Mutational analysis of a nanobody designed against an anti-sigma factor antagonist

The binder covered a largely helical surface of an anti-sigma factor antagonist from Eubacteriales, where hydrophobic side chains lay among serines, an arginine and a glutamate. All structures and outcomes described here came from computational prediction rather than experiment.

Target sequence: MLDINMKENGKELTVELKGELNVGTSPELEQALKGKLEEVDKLIFDLSGLEYISSAGLRVLLFSHQTVSKNGTMIIRNLTDEVKDIFEVTGFSDAMNIE

Starting nanobody: QVQLQESGGGLVQAGGSLRLSCAASGGISSFSILAWFRQAPGKAREFAAGIDLVIGLTDYEDSVKGRFTISRDNAKNTMYLQMNSLKPEDTAVYYCAASSGLVLFSPWAPENLDYWGKGTQVTVSS

Co-folded model of the target and the binder:
Amino acid sequence: MLDINMKENGKELTVELKGELNVGTSPELEQALKGKLEEVDKLIFDLSGLEYISSAGLRVLLFSHQTVSKNGTMIIRNLTDEVKDIFEVTGFSDAMNIE
Amino acid sequence: QVQLQESGGGLVQAGGSLRLSCAASGGISSFSILAWFRQAPGKAREFAAGIDLVIGLTDYEDSVKGRFTISRDNAKNTMYLQMNSLKPEDTAVYYCAASSGLVLFSPWAPENLDYWGKGTQVTVSS
Repeated sequence: MLDINMKENGKELTVELKGELNVGTSPELEQALKGKLEEVDKLIFDLSGLEYISSAGLRVLLFSHQTVSKNGTMIIRNLTDEVKDIFEVTGFSDAMNIE
Repeated sequence: QVQLQESGGGLVQAGGSLRLSCAASGGISSFSILAWFRQAPGKAREFAAGIDLVIGLTDYEDSVKGRFTISRDNAKNTMYLQMNSLKPEDTAVYYCAASSGLVLFSPWAPENLDYWGKGTQVTVSS
């Protein structure tokens, strides 16, 4: 189960995630982001409700980072302990802008 | 030219185990993702397990997590799927698949896998 809440304010997009971003739910996030990343200067992922992330999920974040970084900034906030551990073992802790 | 060939399928009783092998002619070391898919009678081909060599993690479909283990042996150019605690609903044709290209989104979508084996039947009797 994944709940996605998106808040747009000008060229700033905040994406709140609750549940799991796993093999089954990653396509839902991909679809929700389709066409939206090219328009933003600042992308914020609020992961305070995210209890798990799979490789498929990490790839969604990686693509989002690559897309937005052409003209803007992506920020990841509020990692849970489980997701933080996954970020550390995959090297995402060093690759991403985490607040 | 890469060709994938599965082996190890067969008939097994519920609760049993099987190990599937996937031999890759032409080398396995350049792949970015490796996967096992399965197709049950009358259903679409579905992702079961995968190795994401770019991210460095393995992914499993929820229904096999904890029971199936994907692995590989680069020296033998072989990928494996260890299947334990098998259930009748695991009955399917199992396919190995791989891609050597850059896959950004949806690594386990079938359209992103460039190479496919012919499949091996696994039948789990009750």

Residues were numbered sequentially along each chain, without an antibody scheme. Every mutation was made in the binder, on the best design so far, termed the parent.

1. D59L replaced a CDR2 aspartate that lay against target V23, S54 and S55 and hydrogen-bonded to the backbone of target S55 and A56. Its predicted effect was to weaken binding greatly. The variant could not be placed reliably, probably because leucine cannot accept those hydrogen bonds.

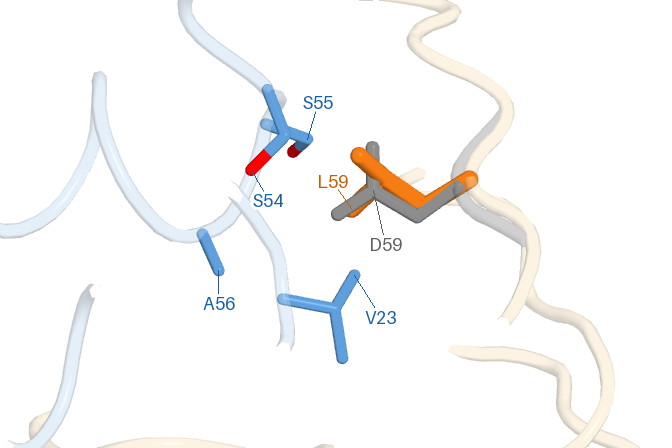
D59L laid onto the parent's pose, with the old side chain gray, the new one orange and target V23, S54, S55 and A56 blue. In every panel, a dashed line is a polar contact in that particular model; the text follows the consensus of the predictions, so the two can differ.

2. I55L altered a CDR2 residue touching target S55, L58, R59 and F92, and S106T altered a CDR3 serine hydrogen-bonded to target E30. The computed consequence was a large loss in complex formation. No dependable pose emerged; either change in shape might have disturbed the fit.

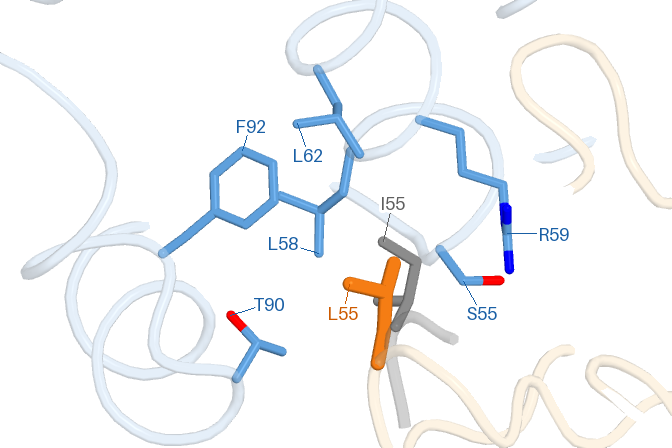
I55L beside target S55, L58, R59, L62, T90 and F92.

3. I33L changed a CDR1 residue that grazed target R59, and T58N changed a CDR2 residue without steady target contact. The variant was predicted to come out far ahead of the parent, and both mutations were carried forward. Neither position gained contacts, but binder D59 added a hydrogen bond to target S55. The loops may have settled more favorably, although neither mutation could be credited alone.

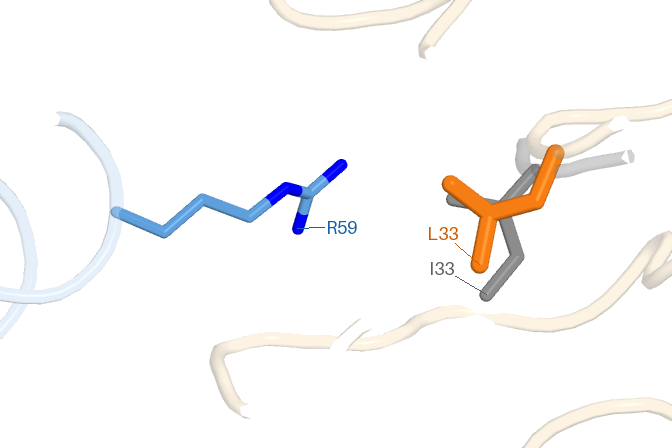
I33L beside target R59.

4. D59N put an amide in place of the aspartate that hydrogen-bonded to target S55 and A56. The variant was expected to bind far more weakly than the parent. Its placement was uncertain. Since leucine had also fared badly, the site seemed to need the charged carboxylate, a strong acceptor for backbone NH groups.

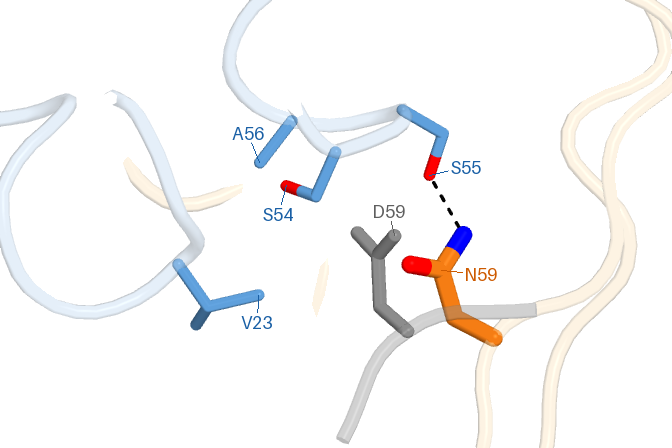
D59N beside target V23, S54, S55 and A56.

5. G101K added a long, positive side chain at a CDR3 position with no stable target contact. As modelled, this binder bound about as strongly as the parent, which was retained. The lysine found no partner, while binder I55 exchanged contact with target L58 for T90, apparently to little effect.

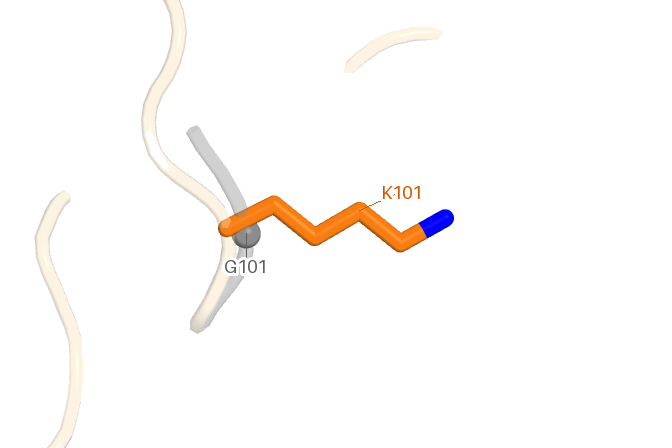
G101K, with no target residue near enough to be drawn.

6. V103I enlarged a CDR3 residue whose backbone hydrogen-bonded to target R59. Introducing it left predicted binding essentially intact, and it was not adopted. The bond persisted, presumably because a main-chain interaction is indifferent to so modest a side-chain change.

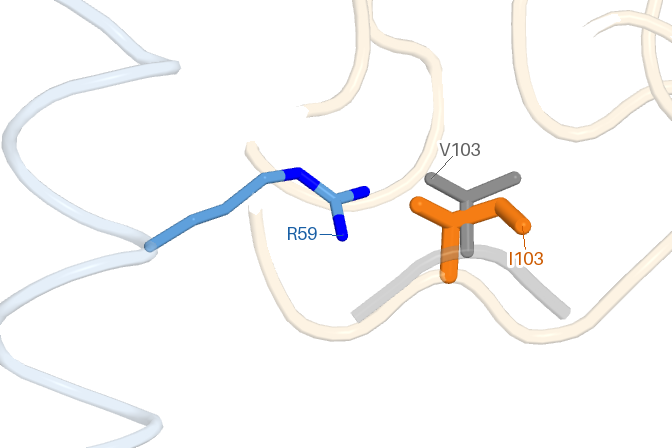
V103I beside target R59.

7. L57R replaced a CDR2 leucine resting on target S55 and T90, while D59S shortened the aspartate bonded to target S55 and A56. Together they were predicted to weaken binding severely. No convincing complex formed. Loss of the carboxylate fitted the earlier results at binder position 59, though the bulky, charged arginine may also have contributed.

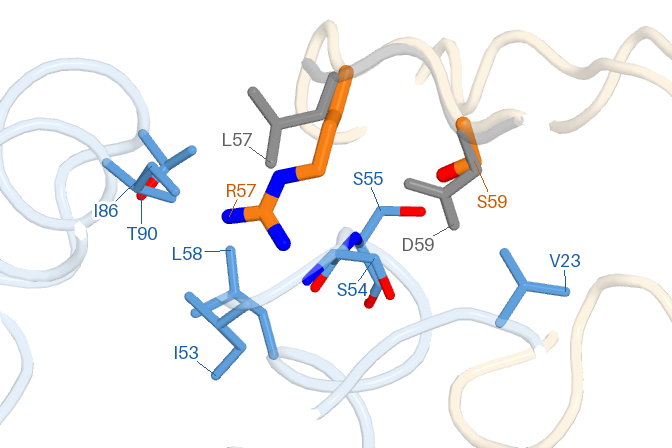
L57R and D59S laid onto the parent's pose, near target V23, S54, S55, L58, I86 and T90.

8. D52E lengthened a CDR2 aspartate that hydrogen-bonded to target S55 and formed a salt bridge with target R59. The modelled result was a large loss of binding. The pose became unreliable despite the conserved charge, suggesting that the carboxylate had to sit at a precise distance from the backbone.

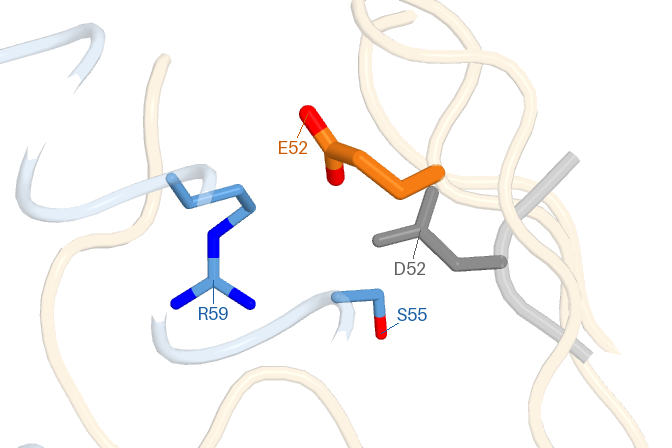
D52E beside target S55 and R59.

9. I55V trimmed a carbon from the isoleucine lying against target S55, L58, R59 and F92. In the prediction, the variant fell behind the parent. Valine kept the other contacts but no longer reached target F92, which probably left this hydrophobic patch less well covered.

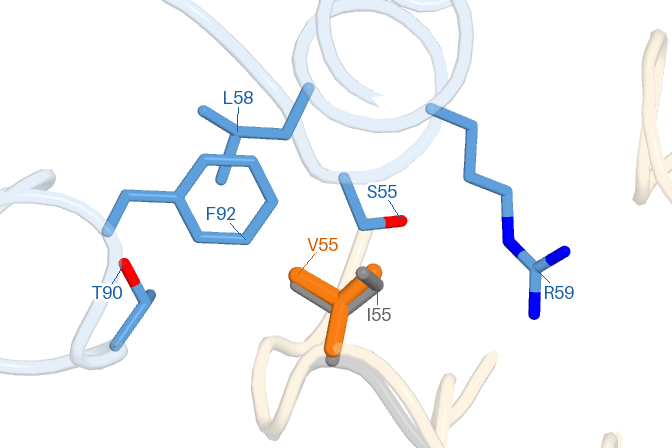
I55V beside target S55, L58, R59, T90 and F92.

10. L102D placed an acid at a CDR3 position that had no steady contact with the target. The variant was expected to bind more strongly and became the parent. The aspartate made no lasting contact either, so its own contacts did not explain the gain.

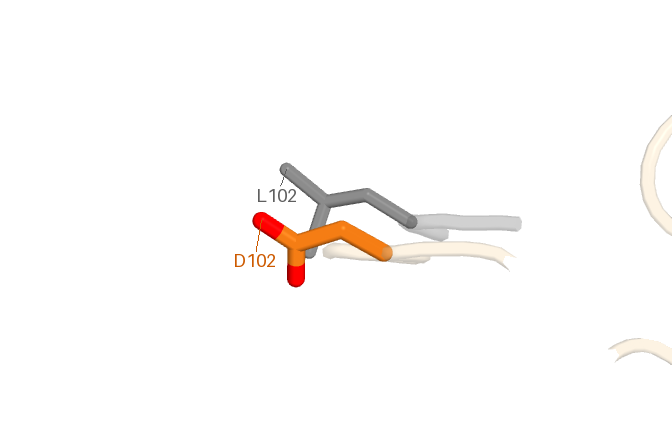
L102D, with no target residue within drawing range.

11. I55T made polar the residue that now touched target T90 as well as S55, L58, R59 and F92, and W108R replaced a CDR3 tryptophan resting on target V23. This binder was computed to bind much more weakly than the parent. It had no well-defined pose, plausibly because both mutations withdrew hydrophobic surface from the interface.

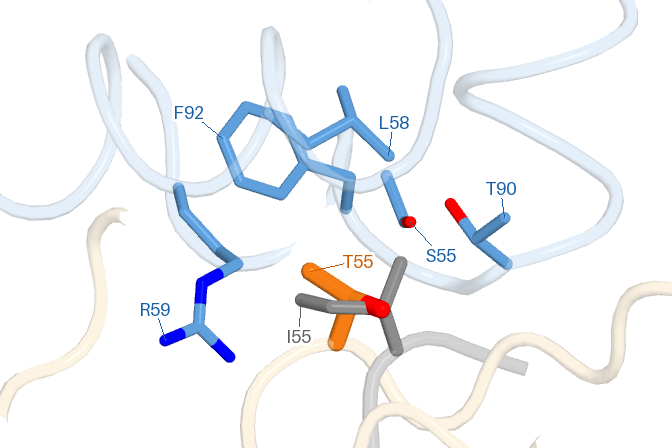
I55T beside target S55, L58, R59, T90 and F92.

12. D52Q removed the charge paired with target R59, and F105W enlarged a CDR3 ring lying against target E30 and F63. Introducing both lowered predicted binding sharply. The binder's position could not be resolved. A lost salt bridge, crowding by the tryptophan, or both could have been responsible.

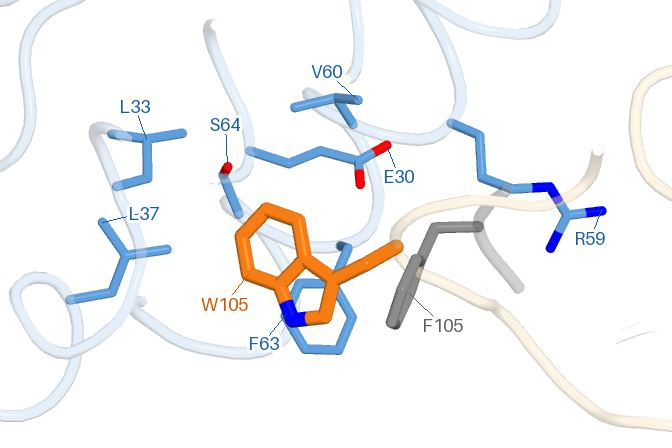
F105W near target E30, R59, V60, F63 and S64.

13. F105L substituted a smaller, aliphatic side chain for the ring touching target E30 and F63. Its predicted effect was to strengthen binding, and it was carried forward. Leucine kept those contacts and also reached target V60, as phenylalanine had in the starting design. It may simply have fitted more closely against the helix.

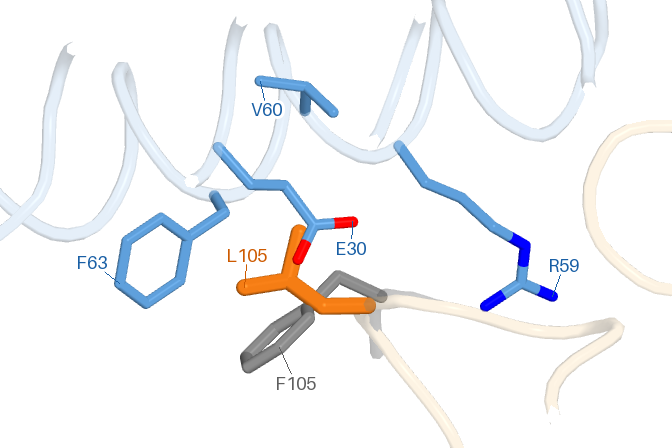
F105L beside target E30, R59, V60 and F63.

14. I55T, this time alone, replaced the isoleucine spanning target S55, L58, R59, T90 and F92. The computed consequence was a loss in complex formation, and the parent stood. Threonine hydrogen-bonded to target S55 but gave up the other residues, and binder D59 lost its added bond to that serine. Like valine, it seemed too short for the patch. The larger loss in variant 11 suggested that W108R had done further harm, although the parents differed.

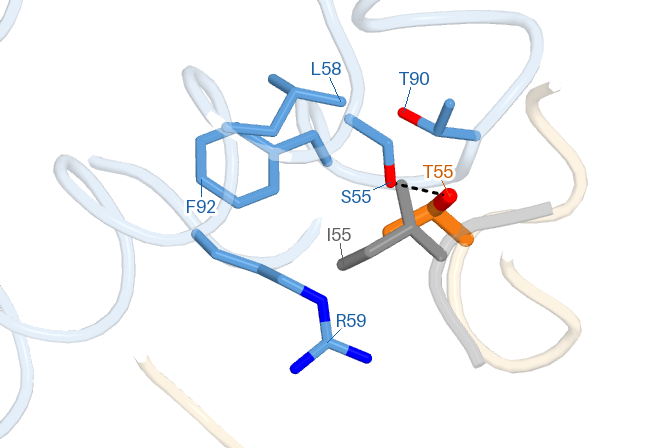
I55T shown with target S55, L58, R59, T90 and F92.

15. S32N changed a CDR1 serine that lacked any consistent target contact. The variant was predicted to finish about level with the parent and was set aside. Asparagine also stayed clear of the target, and a new contact between binder L104 and target R59 brought no evident benefit.

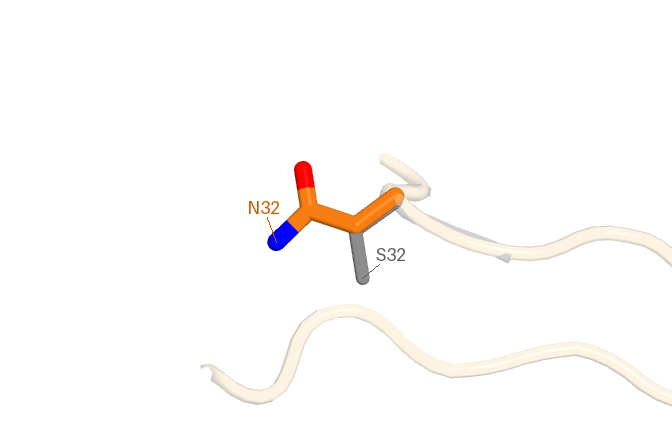
S32N, with no target residue close enough to show.

16. D52Y replaced the aspartate paired with target R59, and I55F replaced the isoleucine covering target L58, T90 and F92. The variant was expected to show far weaker binding than the parent. No trustworthy pose was found. The rings may have crowded the site, and tyrosine could not preserve the salt bridge.

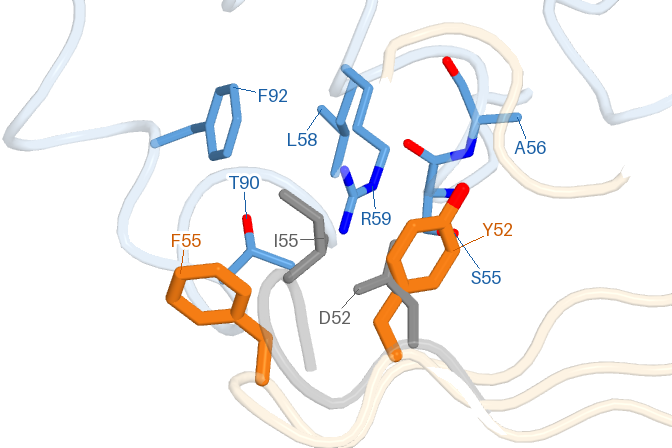
D52Y and I55F laid onto the parent's pose, near target S55, A56, L58, R59, T90 and F92.

17. D52Y again replaced the partner of target S55 and R59, now with L105F, which reverted the leucine touching target E30, V60 and F63. As modelled, this binder bound far more weakly than the parent. Its orientation was unresolved. Earlier parents had docked with F105, so the tyrosine was the likelier cause, though it was never tried alone.

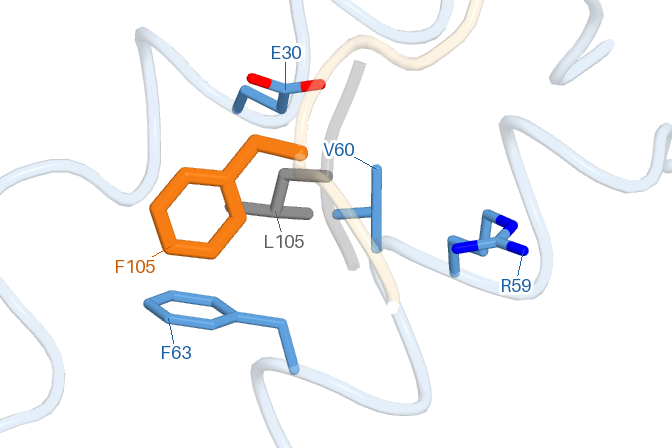
L105F laid onto the parent's pose, beside target E30, R59, V60 and F63.

18. L33W enlarged the CDR1 residue brushing target R59, and P107M replaced a CDR3 proline seated against target A56 and R59. Introducing the pair greatly reduced predicted binding. Tryptophan made no steady contact, methionine only grazed target R59, and binder D59 lost its contact with target S54 and its added bond to S55. Added bulk or loss of proline's rigidity may have shifted the loops.

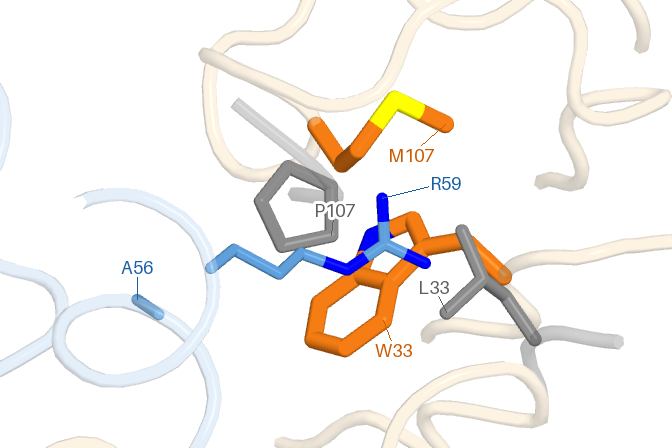
L33W and P107M near target A56 and R59.

The best design overall was variant 13, carrying I33L, T58N, L102D and F105L. It had a confidently modelled interface and was predicted to bind far better than the starting nanobody.

Final nanobody: QVQLQESGGGLVQAGGSLRLSCAASGGISSFSLLAWFRQAPGKAREFAAGIDLVIGLNDYEDSVKGRFTISRDNAKNTMYLQMNSLKPEDTAVYYCAASSGDVLLSPWAPENLDYWGKGTQVTVSS

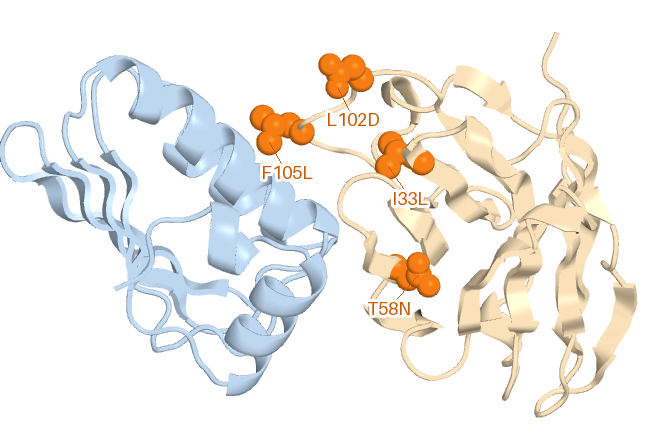
The final complex, with the target pale blue, the binder pale orange and side chains that differ from the start as orange spheres.

The predictions favored a binder that gripped target S55, A56 and R59 through short acidic side chains. Binder D59 accepted hydrogen bonds from the target backbone, and binder D52 bridged target S55 and R59. Every variant that altered either aspartate fared far worse, even with asparagine at 59 or glutamate at 52.

Around this polar center, the predictions favored closely fitted hydrophobic residues: isoleucine at binder position 55, long enough to reach target F92, and leucine rather than phenylalanine at 105, against target V60 and F63. Binder F47, L57, L104, P107 and W108 supplied further packing, and S106 hydrogen-bonded to target E30, but none was varied alone. At the margins, the paired L33 and N58 were preferred, as was D102, while the changes at 32, 101 and 103 made little difference. The mutations to avoid were those that neutralized or lengthened the central aspartates or shortened I55, and probably those that added bulky rings near target R59.